# Editing a nanobody against a bacterial metal-binding protein

The target was a metal-binding protein from Pseudomonadota, or possibly one domain of it. The binding site lay mainly on the strands and loops near its C-terminus, where exposed hydrophobic side chains were bordered by acidic ones.

Target sequence: MKRRDFLITASSAAVLALPVRAAVAKMQVLKSPTCGCCSAWVAHIEDAGLVVETQDVSQEVLWAAKDKAGITPELSSCHTGFIDGYVIEGHVPAADIQRLLTERPDAIGLTVPGMPIGSPGMEMDNRRDAFDTLLVLRDGSIVVFSSHT

Starting nanobody (VHH, 124 residues): QVQLQESGGGLVQAGGSLRLSCAASEHISSDSAMGWFRQAPGKEREFVAAIFGSDDRTYYADSVKGRFTISRDNAKRTQYLQMSSLKPEDTAVYYCAATKGKSKYFVERSLDYWGQGTQVTVSS

Residues are numbered sequentially along each chain, not by an antibody scheme. Nothing here was assayed: the structures were predicted, and each outcome came from a computed assessment of the interface.

In the starting model, the nanobody's CDR3 paired its backbone with the target's Ile142, while CDR2 and the framework covered the neighbouring surface, including the target's Leu137, Val143 and Val144. Each variant was made from the incumbent, the best design up to that point, and compared with it.

## 1. F52W

The nanobody's Phe52, in CDR2, rested against the target's Ser141 and Val143. F52W kept the position aromatic but enlarged the ring system. The variant ranked far lower than the starting design, and no reliable binding arrangement emerged. The indole may have been too bulky, or simply the wrong shape, for the space over that strand.

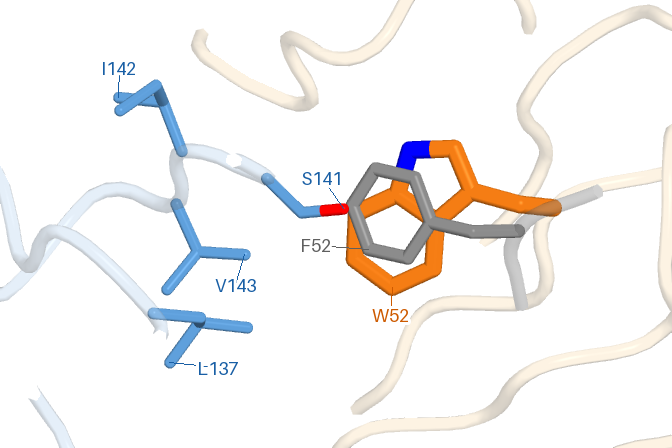
F52W beside the target's Ser141 and Val143, with the old side chain in gray, the new one in orange and target residues in blue. Throughout, dashed lines are the polar contacts of just the one model drawn; the description keeps to bonds found in a majority of the models.

## 2. F106I

In CDR3, Phe106 made a main-chain hydrogen bond with the backbone of the target's Ile142. Exchanging its ring for a branched aliphatic group was predicted to be severely damaging, and the complex could not be modelled with confidence. The contacts did not explain this, since isoleucine offers the same backbone groups. One possibility is that the ring helped hold the loop in shape.

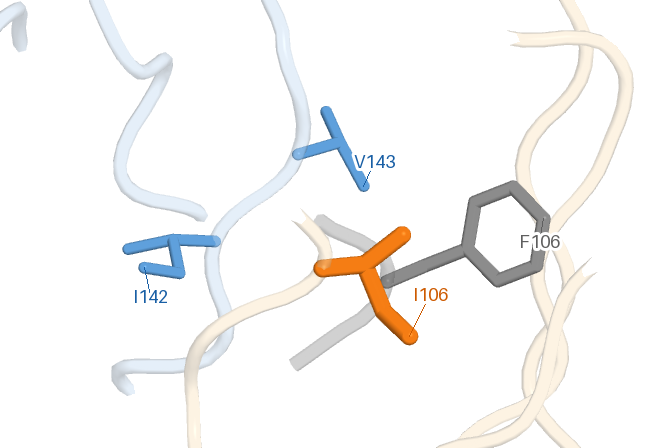
F106I with the target's Ile142 and Val143.

## 3. K104P

Lys104, also in CDR3, lay against the target's Gly140 and shared a backbone hydrogen bond with Ile142. With proline there, the nanobody was predicted to bind much more weakly, and its placement became uncertain. Proline lacks an amide hydrogen and restricts backbone angles, so it probably disturbed the geometry needed to pair with the target strand. Losing the lysine side chain may also have contributed.

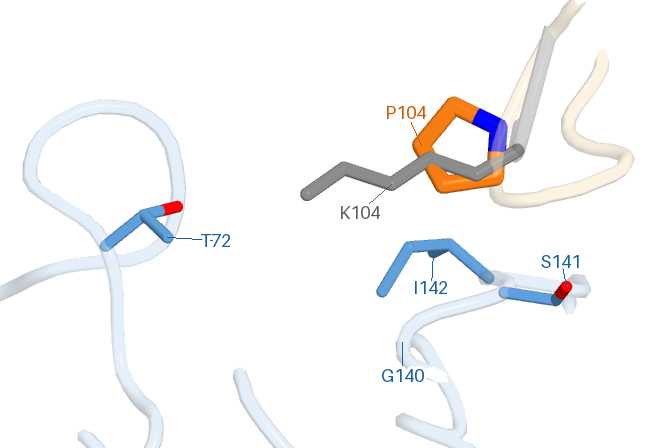
K104P laid onto the earlier design's pose, near the target's Gly140, Ser141 and Ile142.

## 4. V107I

CDR3's Val107 sat in a hydrophobic patch formed by the target's Leu134, Ile142, Val143 and Val144. V107I lengthened the side chain by one carbon. The edit was predicted to be advantageous, and this variant became the incumbent.

Ile107 touched the same residues as the valine had. It likely filled the patch more completely while keeping the β-branching that suits an extended backbone.

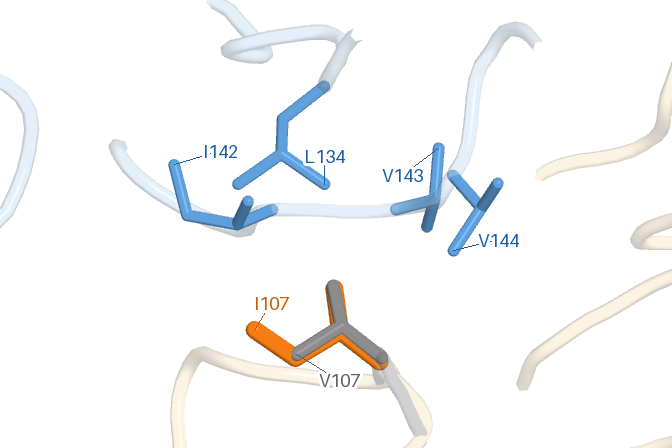
V107I among the target's Leu134, Ile142, Val143 and Val144.

## 5. Y59L

In the incumbent, CDR2's Tyr59 lay across the target's Leu135, Leu137 and Val143. Y59L substituted a smaller, purely aliphatic side chain. This ranked far lower and gave no dependable model of the complex. Although leucine matches the chemistry of these neighbours, it probably could not cover them as the broad tyrosine ring did.

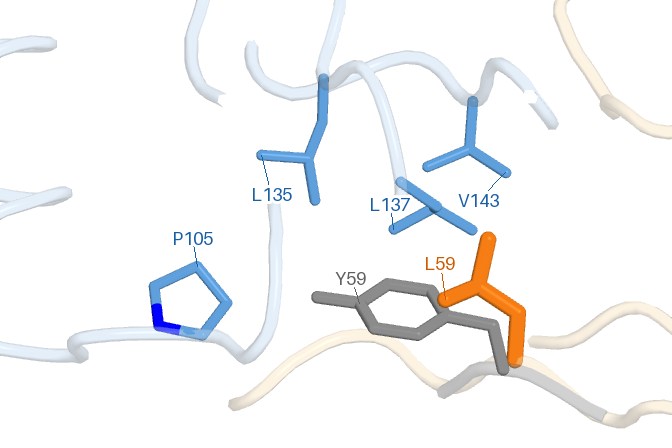
Y59L superimposed on the earlier design's pose, with the target's Leu135, Leu137 and Val143.

## 6. R109Y

Arg109 of CDR3 only grazed the target's Leu134. Replacing it with tyrosine was predicted to be highly damaging, leaving the nanobody without a well-defined position. So slight a contact could not account for the loss. The arginine may have supported the loop's conformation, or its charge may have suited the acidic surroundings.

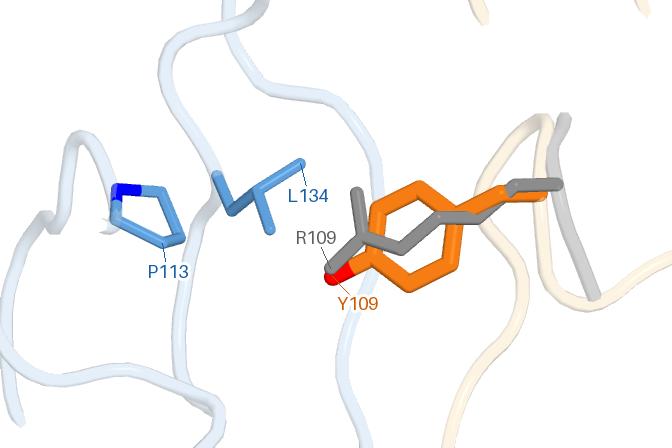
R109Y placed on the earlier design's pose, near the target's Pro113 and Leu134.

## 7. E108R

CDR3's Glu108 held a negative charge close to another, on the target's Asp132. E108R reversed the charge on the nanobody's side. The variant was predicted to bind more tightly and took over as incumbent, carrying V107I+E108R.

Arg108 formed a salt bridge with Asp132. The likely benefit was twofold, since a single edit removed a repulsion and supplied an attraction in its place.

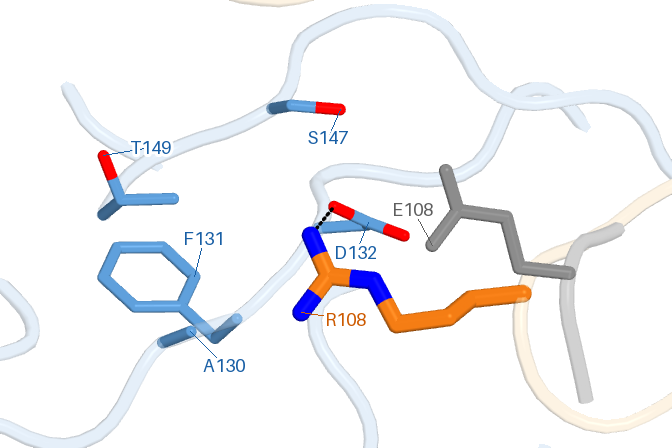
E108R with the target's Asp132 and nearby Ala130, Ser147 and Thr149.

## 8. F52W

The tryptophan edit was now made in the V107I+E108R background, where the nanobody's Phe52 still contacted the target's Ser141 and Val143. It ranked far below the incumbent, again without a trustworthy arrangement of the chains. The improvements in CDR3 evidently did not offset what appeared to be a poor local fit in CDR2.

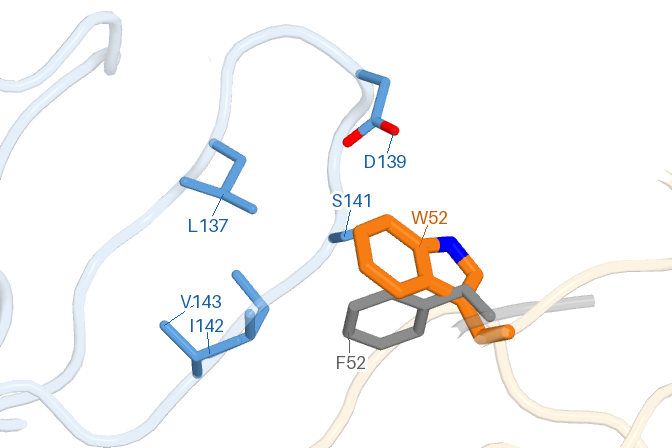
F52W overlaid on the earlier design's pose, near the target's Leu137, Ser141 and Val143.

## 9. F106D

F106D put a short, charged side chain on the CDR3 residue whose backbone bonded to the target's Ile142. Predicted binding was much weaker, and no convincing complex was obtained. Aspartate favors extended strands poorly and added negative charge near an acidic site. Isoleucine had fared badly without either drawback, however, so the loss of the phenyl ring was the simpler explanation.

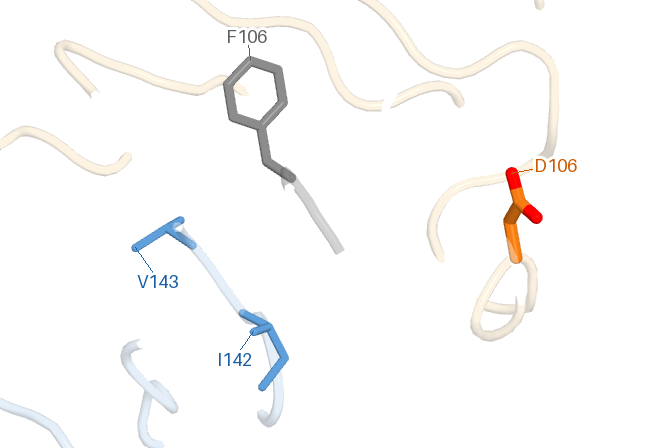
F106D laid onto the earlier design's pose, beside the target's Ile142 and Val143.

## 10. F106L

Leucine was next in place of the nanobody's Phe106, opposite the target's Ile142. It is hydrophobic and, like phenylalanine, unbranched at the β-carbon. The variant ranked far lower, with its binding mode unresolved. Neither charge nor β-branching could therefore explain all the losses at this position. The ring seemed to have a structural role that its backbone contact with the target did not reveal.

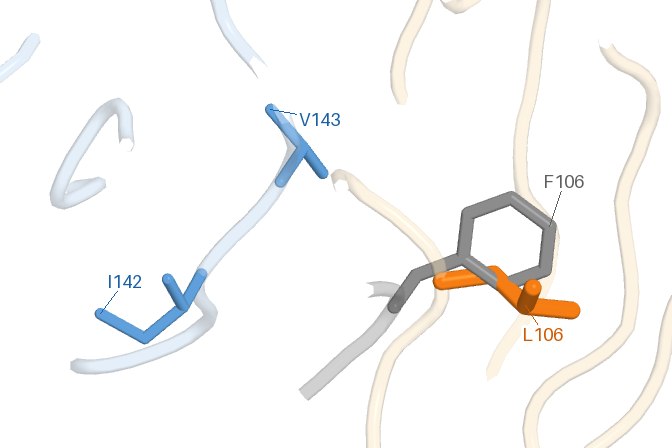
F106L set on the earlier design's pose, with the target's Ile142 and Val143.

## 11. F52P

F52P replaced the CDR2 ring that covered the target's Ser141 and Val143 with a compact residue that constrains the backbone. The edit was predicted to be strongly damaging, and the nanobody could not be placed reliably. Proline presumably gave up most of the phenylalanine's packing, and it may also have distorted the start of the loop.

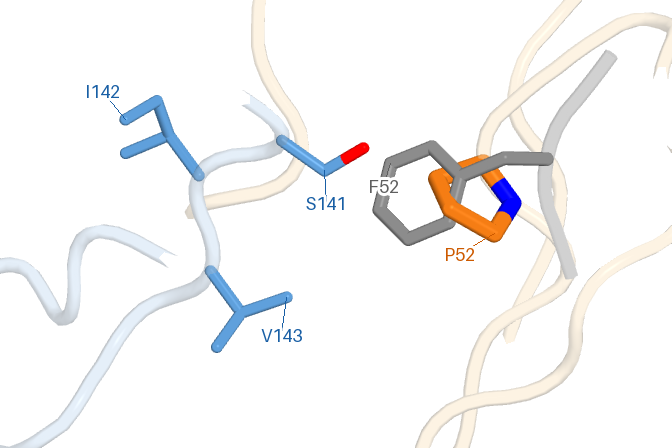
F52P superimposed on the earlier design's pose, near the target's Ser141, Ile142 and Val143.

## 12. F52L

F52L offered the target's Ser141 and Val143 a moderately sized aliphatic group instead of the nanobody's Phe52. The incumbent stayed well ahead: this variant ranked far lower and yielded no credible complex. With both larger and smaller hydrophobic replacements disfavored, the position appeared to need the particular size and flat shape of a phenyl ring.

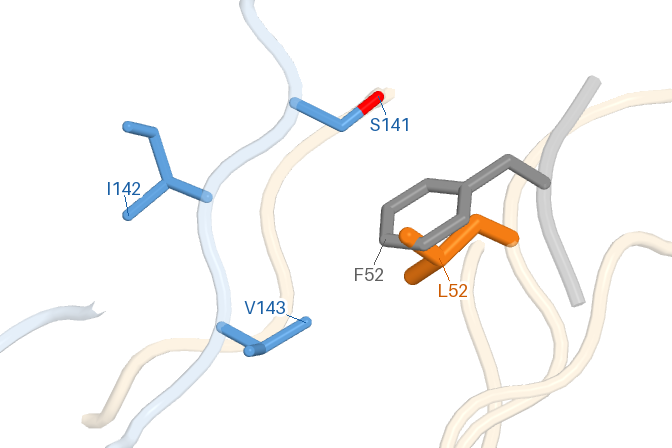
F52L beside the target's Ser141, Ile142 and Val143.

## 13. Y105E

In the incumbent, CDR3's Tyr105 hydrogen-bonded to the target's Glu74 and leaned on Ile142. Y105E exchanged the aromatic side chain for an acidic one. The variant ranked higher and became the incumbent, now V107I+E108R+Y105E.

Glu105 kept the contact with Ile142 but lost the bond to Glu74, while the nanobody's neighbouring Lys104 gained a hydrogen bond to the backbone of the target's Asp139. The smaller side chain may have let the loop settle a little differently. The contacts explained the gain only in part, since Glu105 itself found no new partner.

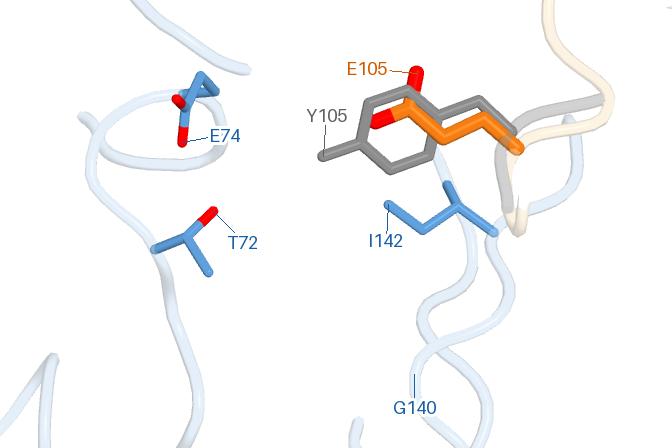
Y105E with the target's Glu74, Gly140 and Ile142.

## 14. Y59E

Y59E made the same tyrosine-to-glutamate exchange in CDR2, where Tyr59 covered the target's Leu135, Leu137 and Val143. Here it was predicted to weaken binding greatly, and the modelled complex was unreliable. The edit removed the ring, as Y59L had, and probably also imposed the cost of placing a carboxylate against a nonpolar surface.

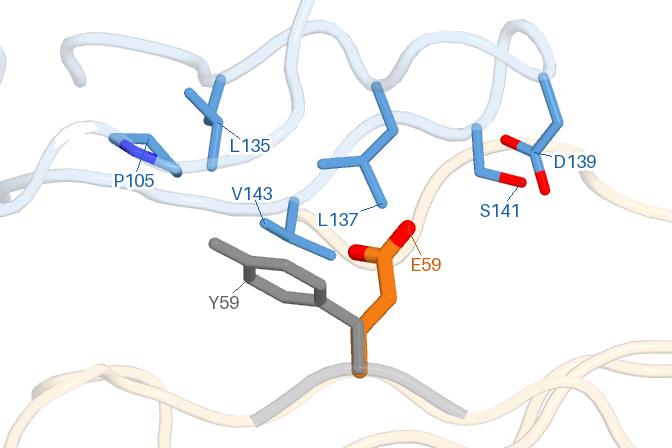
Y59E overlaid on the earlier design's pose, near the target's Leu135, Leu137, Asp139 and Val143.

## 15. Y59M

Y59M presented a long, flexible, hydrophobic side chain to the target's Leu135, Leu137 and Val143 in place of the nanobody's Tyr59. It ranked far below the incumbent, with no secure placement on the target. Taken with leucine and glutamate, this suggested that the tyrosine's rigid, flat face mattered, although a role for its hydroxyl could not be excluded.

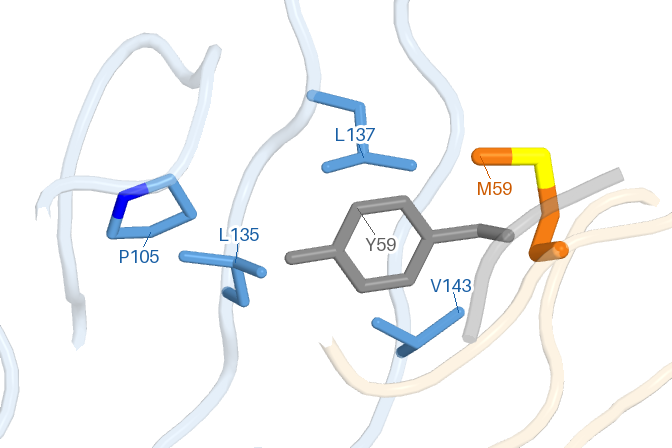
Y59M with the target's Pro105, Leu135, Leu137 and Val143.

## The best design and what the target favored

The best design carried Y105E+V107I+E108R, all in CDR3. It ranked far higher than the starting nanobody, and its interface was predicted with confidence.

Final sequence: QVQLQESGGGLVQAGGSLRLSCAASEHISSDSAMGWFRQAPGKEREFVAAIFGSDDRTYYADSVKGRFTISRDNAKRTQYLQMSSLKPEDTAVYYCAATKGKSKEFIRRSLDYWGQGTQVTVSS

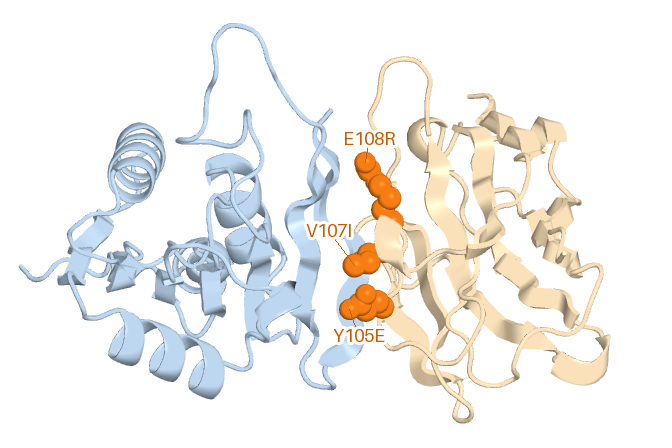
The whole final complex, with the target in pale blue, the nanobody in pale orange and the side chains that differ from the start as orange spheres.

The predictions favored a binder built around the target's strand from Ser141 to Val144. The nanobody's Lys104 and Phe106 paired their backbones with Ile142, and isoleucine was preferred to valine at position 107, in the adjoining hydrophobic patch. In CDR2, the aromatic rings of Phe52 and Tyr59 flanked the target's Val143 and were preferred to every replacement tried.

At the acidic rim, the predictions favored arginine at nanobody position 108, facing the target's Asp132. CDR2's Arg57 made a comparable salt bridge with the target's Asp139. Position 105 did not need its ring and ranked higher as glutamate.

The framework also contributed, with Phe37 and Phe47 against the target's Val144 and Glu44 bonded to its Thr149, while the nanobody's Asp62 remained near the like-charged target Glu103. These positions, like Arg57, were never edited, so their importance remained untested.

The predictions argued against proline at nanobody position 104, an acid at 108, resizing Phe52, and removing the rings of Tyr59 or Phe106. They also favored keeping Arg109 over tyrosine: like Phe106, it mattered far more than its visible contacts suggested.